Tuning a minibinder against a DUF1987 protein

The target is a DUF1987 domain-containing protein from Crenobacter sp. SG2303, possibly just one domain of it. Its binding site combines loops with neighboring stretches of helix.

Target sequence: MQNVYLAATSATPEVDFRFDSHRMSLKGESYPENAQAFYGPLLDAVGSYLAACRGANIQIDVQLAYFNSSSTKLLMSLFEQFNQAALAGNHVVVNWFHDEEDDTILEFGEEIAEDYPALELLTQALV

Starting binder, 66 residues: SKEERLAVQLKLLFGSIAEGDMKEAAFHVRFMRRYPKRYPGYEEMAEEEETEIEARLAELEGEQEQ

The binder's first helix lies along target loop residues, including Glu29, Tyr31, Glu33 and Tyr66. Its second helix and the following loop run past the target's Ser69 and Lys73 toward Thr104 and Glu111. All structures and binding effects here are computed, not measured. Every substitution is in the binder, and each step is made on, and compared with, the current lead.

We begin with R5I, V8I and R38E. Arg5 forms a salt bridge with the target's Glu29 and rests on its Tyr31 and Tyr66, Val8 touches Tyr31 and Glu33, and Arg38 leans on Tyr66. The combination is predicted to be harmful and is dropped. No reliable pose emerges. Losing the Glu29 salt bridge is a plausible cause, but the three effects cannot be separated.

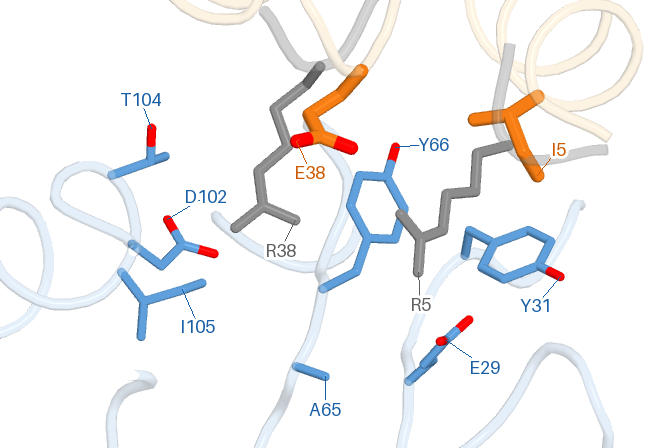
R38E and R5I laid onto the earlier pose near target Glu29, Tyr31, Tyr66 and Thr104, with old side chains gray, new ones orange and target residues blue. Dashes in these pictures mark polar contacts in a single prediction; the discussion ignores those that don't recur across predictions.

Next, E24W replaces a glutamate that pairs with the target's Lys73. It is computed to be unfavorable, so the starting design stays. The variant has no dependable placement, perhaps because it gives up a salt bridge without settling the indole in its place.

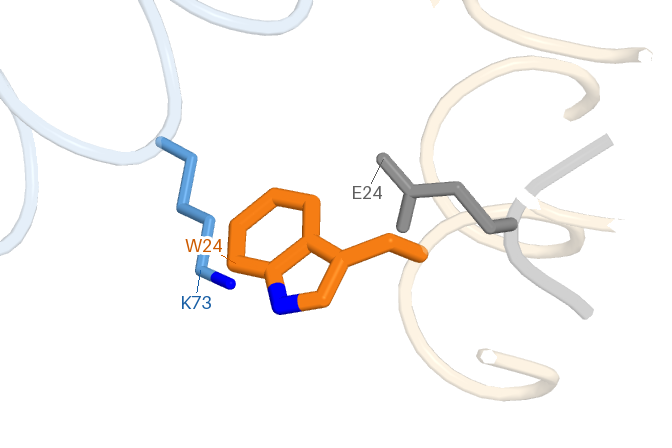
E24W beside the target's Lys73.

F27Y comes with P40A. Phe27 sits in the second helix against the target's Ser69 and Lys73, while Pro40, in the following loop, makes no steady contact. The pair is predicted to boost binding and becomes the current lead. Tyr27 keeps the packing and adds a hydrogen bond to the Ser69 backbone, although Gln9 leaves the target's Asn68 and Tyr39 stops packing on its Tyr66. The hydroxyl probably anchors the ring, but Ala40, still out of contact, could help by changing the loop.

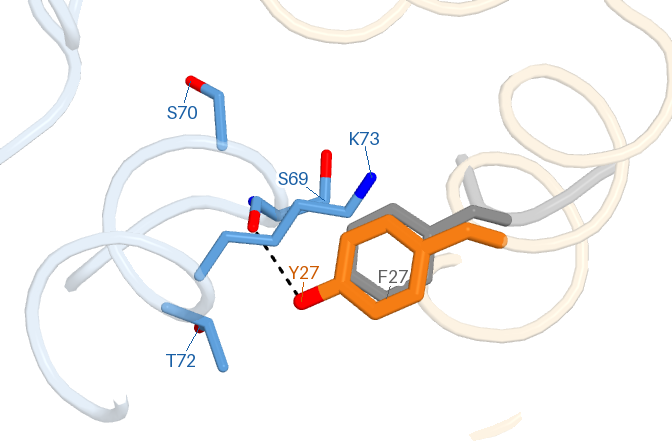
F27Y among target Ser69, Ser70, Thr72 and Lys73.

E24W is now tried on this new background, where Glu24 still pairs with the target's Lys73. This time it is predicted to be helpful, and it is carried forward. Trp24 lies against the target's Ser70 and Lys73, and Glu4 gains packing on its Tyr31. An indole suits the long aliphatic stem of a lysine, and Tyr27 or Ala40 may supply the seating it lacked before. A substitution's value can depend on what surrounds it.

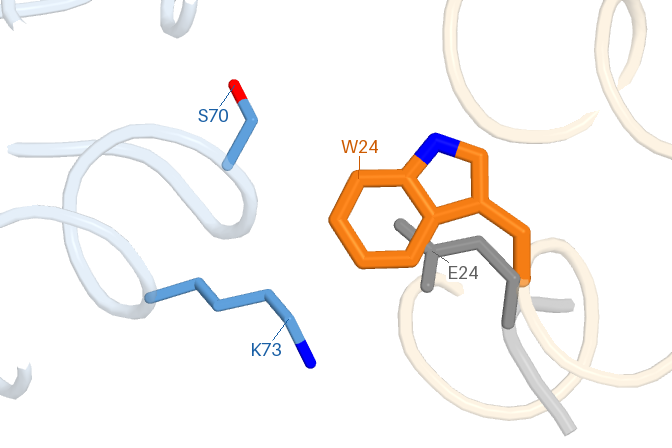
E24W with target Ser70 and Lys73.

The following step combines K11R and Y27F. Lys11 bridges to the target's Glu33, and Tyr27 packs on Ser69 and Lys73 while bonding to the Ser69 backbone. Together they are predicted to diminish binding, and neither is kept. Arg11 retains the salt bridge and His28 picks up the target's Ser70, but Phe27 can only pack. That again suggests a useful hydroxyl, without clearing Arg11.

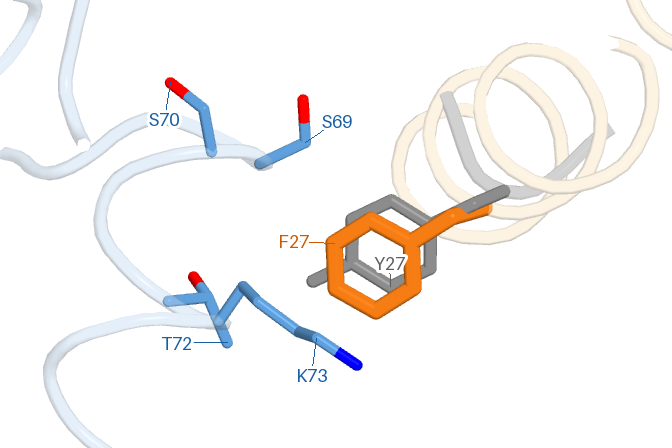
Y27F near target Ser69, Ser70, Thr72 and Lys73.

R5F puts an aromatic ring in place of the arginine that reaches the target's Glu29, Tyr31 and Tyr66. The change is computed to be strongly unfavorable and is discarded. The binder no longer docks convincingly. A ring might seem at home among tyrosines, but it cannot pair with Glu29 and may be too rigid for the space.

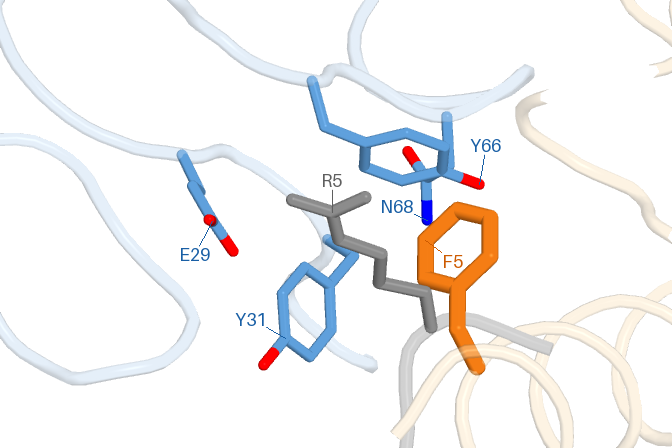
R5F laid onto the earlier pose, with target Glu29, Tyr31, Tyr66 and Asn68.

R5K swaps the same arginine, with its salt bridge and tyrosine packing, for the other long cation. This is predicted to be harmful, though less so than phenylalanine, and Arg5 stays. Lys5 reaches the same partners, but Glu4 loses its packing on the target's Tyr31. Charge alone seems insufficient: the flat guanidinium probably fits against aromatic rings better than an amine does.

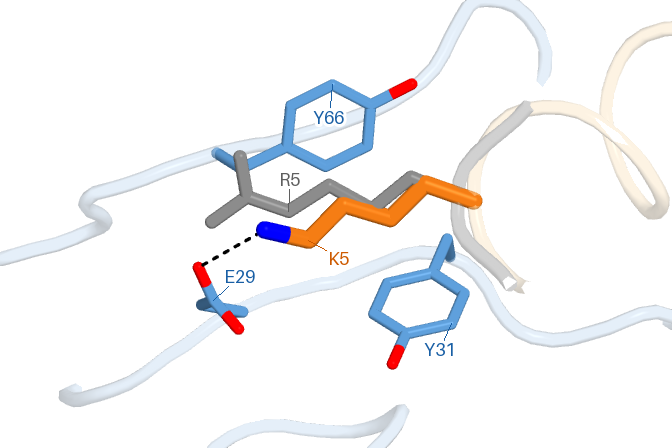
R5K with target Glu29, Tyr31 and Tyr66.

A18E, A26L and R38M arrive together. Neither alanine has a steady target contact, whereas Arg38 by now touches the target's Tyr66 and Thr104 and bonds to its Phe67 backbone. The set is computed to be favorable and becomes the current lead. Met38 keeps the packing without the hydrogen bond, and the binder's Tyr35 gains packing on Phe108 and a hydrogen bond to Glu111. A flexible nonpolar side chain may let this loop settle closer. Glu18 and Leu26 stay off the target but could affect the binder's own helices, so the credit belongs to the set.

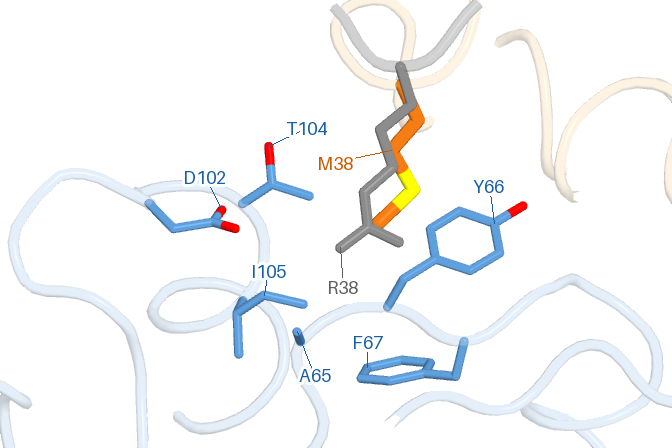
R38M among target Tyr66, Phe67, Thr104 and Ile105.

E4Y and Q9E both alter the first helix. Glu4 packs on and hydrogen bonds to the target's Tyr31, and Gln9 bonds to both the backbone and side chain of its Ser69. The pair is predicted to diminish binding sharply and is set aside. No trustworthy pose results. Tyrosine may crowd Tyr31, and glutamate lacks glutamine's hydrogen-bond donor, but either could be responsible.

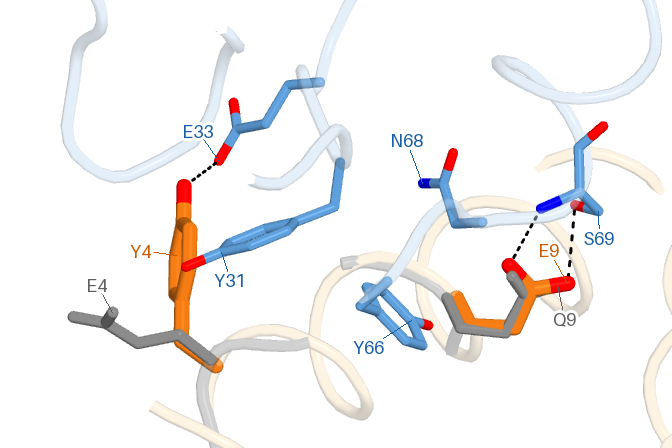
Q9E and E4Y near target Tyr31, Glu33, Asn68 and Ser69.

A46L changes a third-helix residue with no steady target contact. It is predicted to be harmless, with no real gain, and is not adopted. Leu46 stays clear of the target too, which probably explains the indifference. A new contact between the binder's Leu12 and the target's Ser70 brings no evident benefit.

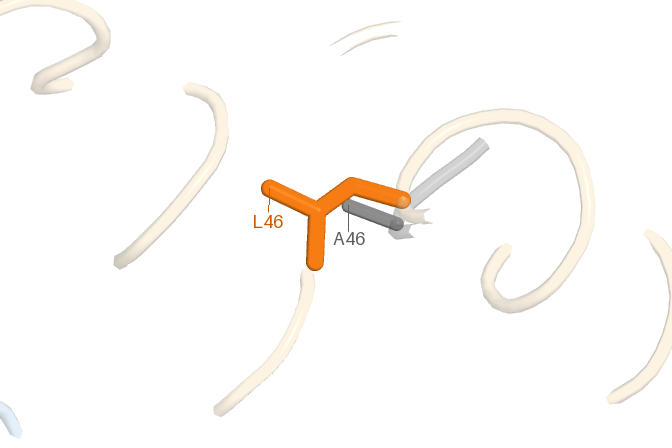
A46L, with no target residue close enough to draw.

Then come R34K and M38E. Arg34 pairs with the target's Glu111, and Met38 rests on its Tyr66 and Thr104. This step is computed to be very unfavorable, leaving the current lead in place. Lys34 preserves the salt bridge, but Glu38 touches only Tyr66, and Tyr35 loses its hold on Phe108 and Glu111. A carboxylate may sit badly beside this acidic part of the target, though the shorter lysine could contribute.

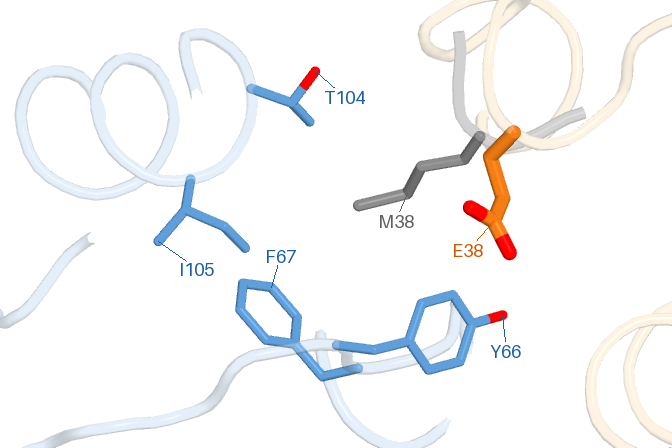
M38E with target Tyr66, Phe67, Thr104 and Ile105.

F31I and R34M change the second helix, where the binder's Phe31 covers the target's Asn68, Ser69 and Thr72, and Arg34 meets its Glu111. The two are predicted to be severely harmful and go no further. The complex cannot be modelled with confidence. Isoleucine presumably covers less of the patch than a flat ring, and methionine cannot form the salt bridge.

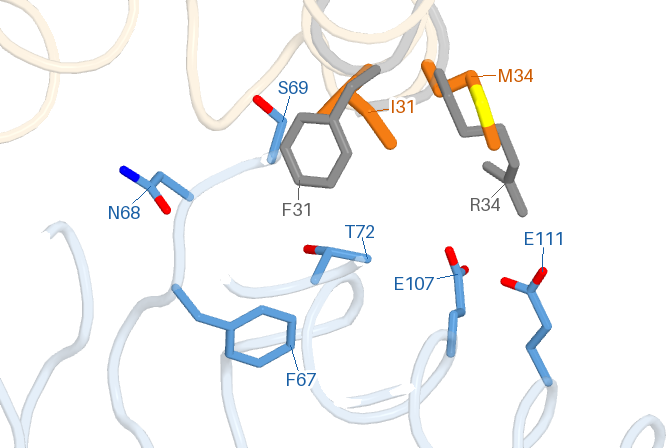
F31I and R34M near target Asn68, Ser69, Thr72 and Glu111.

F31N is paired with K37E, replacing that same ring and a loop lysine that bridges to the target's Asp103. A large loss of binding is predicted, and both are rejected. Again there is no settled pose. Asparagine offers little packing surface and Glu37 would face a like charge, so there are two reasonable explanations.

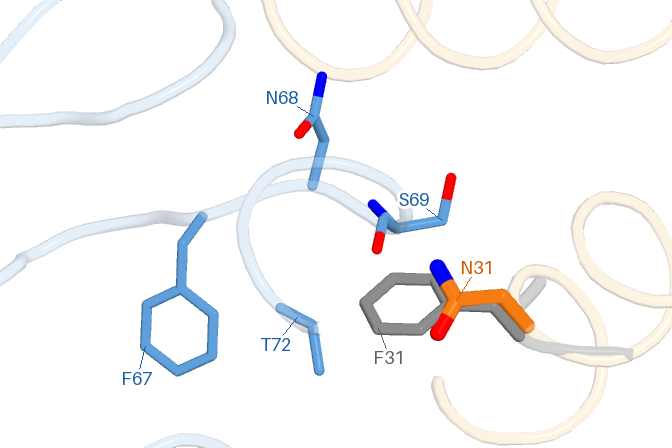
F31N laid onto the earlier pose, with target Phe67, Asn68, Ser69 and Thr72.

Q9D and R34G replace the glutamine bonded to the target's Ser69 and the arginine paired with its Glu111. The result is computed to be markedly unfavorable and is not kept. Asp9 bonds to Tyr66 and Asn68 instead, and Gly34 has no steady partner. His28 gains the target's Ser70, but Ser1 and Glu4 let go of its Tyr31. The shorter aspartate may pull the first helix out of position, while glycine removes a charge pair and may loosen the second helix.

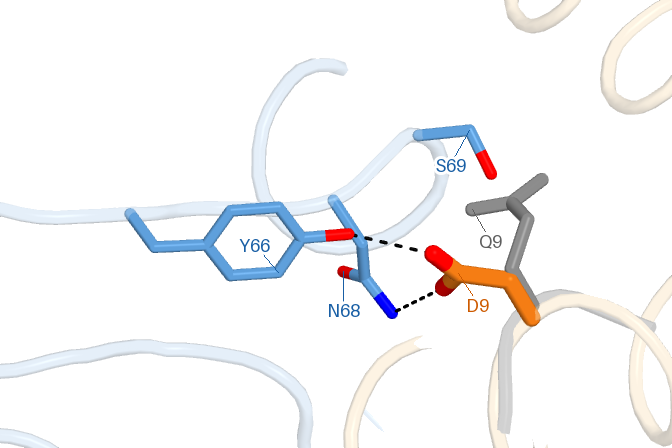
Q9D with target Tyr66, Asn68 and Ser69.

Q9I changes only the glutamine that hydrogen bonds to the target's Ser69. On its own it is predicted to diminish binding greatly, so Gln9 remains. No credible pose is found. A branched hydrocarbon cannot satisfy the serine's polar groups, which suggests this position needs hydrogen bonding.

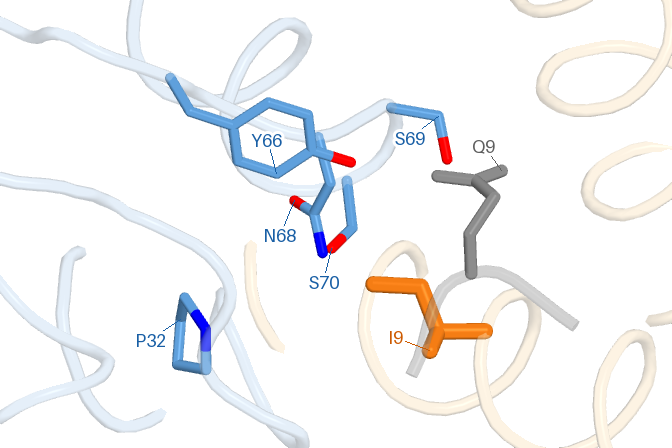
Q9I laid onto the earlier pose, near target Tyr66, Asn68, Ser69 and Ser70.

The next step joins E4F, V8P and K37F. Glu4 holds the target's Tyr31, Val8 touches Tyr31 and Glu33, and Lys37 pairs with Asp103. The trio is predicted to be very harmful and is abandoned. Its placement is uncertain. Proline probably disrupts the first helix, and neither phenylalanine can replace the polar interaction it displaces.

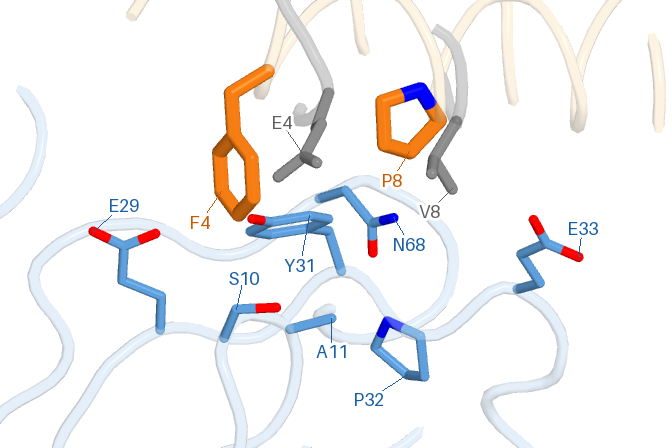
V8P and E4F laid onto the earlier pose, near target Glu29, Tyr31, Pro32 and Glu33.

R34Y, Y35F and Y39F follow. Arg34 and Tyr35 both engage the target's Glu111, Tyr35 also packs on Thr104 and Phe108, and Tyr39 hydrogen bonds to Tyr66. These are computed to be highly unfavorable, and the current lead stands. Tyr34 finds no steady partner, Phe35 keeps only its packing, Phe39 just grazes Tyr66, and Met38 slips off Thr104. Rings alone apparently cannot stand in for the lost charge and hydroxyls.

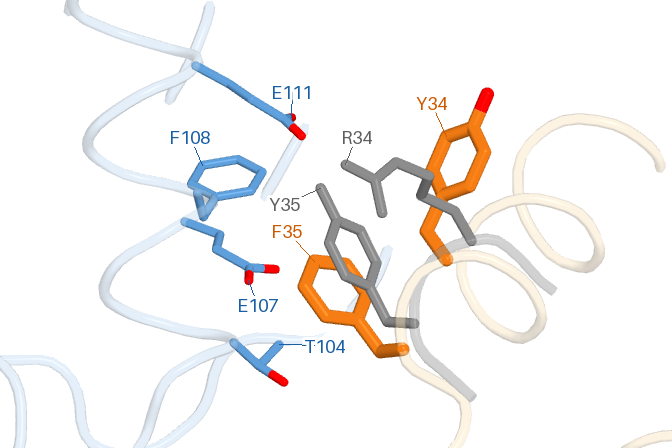
Y35F and R34Y with target Thr104, Glu107, Phe108 and Glu111.

S1P, K11R and Y39L involve the backbone hydrogen bond from Ser1 to the target's Tyr31, the Lys11 salt bridge to Glu33, and the Tyr39 bond to Tyr66. They are predicted to diminish binding substantially and are left behind. Arg11 still pairs with Glu33, but Pro1 only brushes Tyr31 and Leu39 loses contact. The Glu4 and Tyr35 hydrogen bonds and the Lys37 salt bridge also disappear. Weakening both ends may shift the whole binder, though no single cause is isolated.

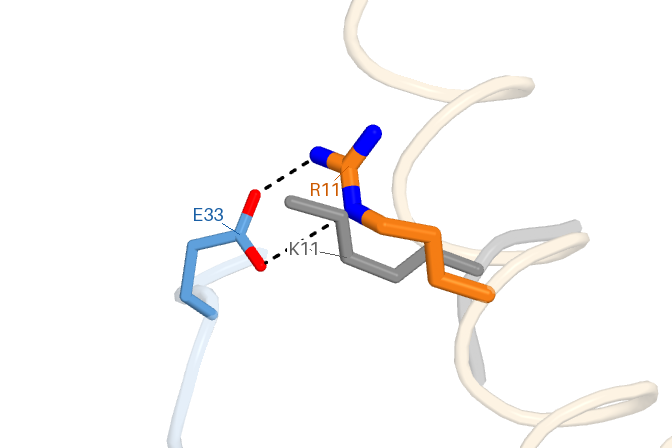
K11R beside the target's Glu33.

Q9E now comes with W24E. Gln9 bonds to the target's Ser69, and Trp24 lies on its Ser70 and Lys73. The pair is predicted to be harmful and is not retained. Glu9 keeps the Ser69 hydrogen bonds, and Glu24 restores the salt bridge to Lys73. Losing the indole's packing is a likely cause, given its earlier gain, although the new charge at position 9 may also cost something. Since Glu9 docks here, the larger loss with E4Y may owe much to Tyr4.

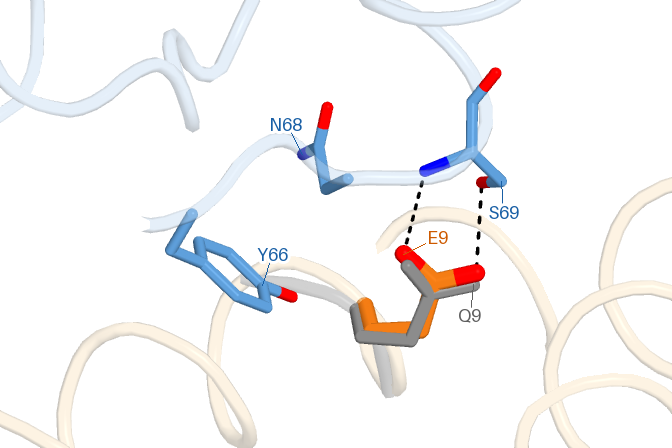
Q9E with target Tyr66, Asn68 and Ser69.

The best design overall carries A18E, E24W, A26L, F27Y, R38M and P40A. It is predicted to bind far better than the start, with a confidently modelled interface.

Final sequence: SKEERLAVQLKLLFGSIEEGDMKWALYHVRFMRRYPKMYAGYEEMAEEEETEIEARLAELEGEQEQ

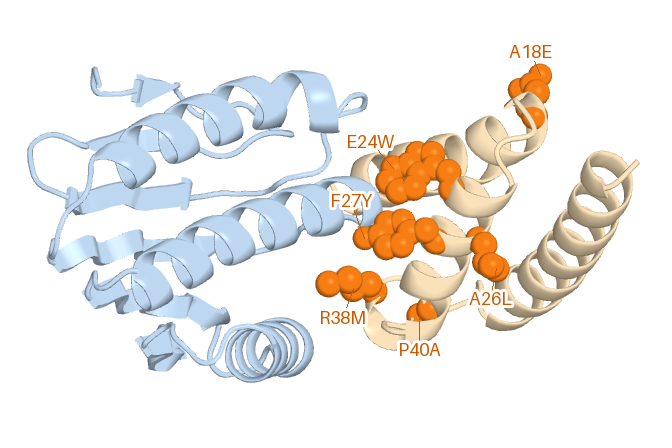
The final complex, with the target pale blue, the binder pale orange and side chains that differ from the start as orange spheres.

For this target, the predictions favor aromatic packing held in place by polar contacts. On the binder's first helix, they prefer arginine at 5 for the target's Glu29, Tyr31 and Tyr66, and a long hydrogen-bonding side chain, glutamine, at 9 for its Ser69. On the second helix, they favor tyrosine at 27 and, with Tyr27 and Ala40 present, tryptophan at 24, together covering the target's Ser69, Ser70 and Lys73.

Other preferences rest on combined substitutions and are less certain. They are Glu4 and Val8 against the target's Tyr31, Lys11 for its Glu33, Phe31 over Asn68 through Thr72, Arg34 and Tyr35 for Glu111, Lys37 for Asp103, and Met38 and Tyr39 beside Tyr66. The predictions discourage hydrophobic replacements at 5 or 9 and, more tentatively, acids at 37 or 38, proline within the first helix, and removing the tyrosine hydroxyls at 27, 35 or 39.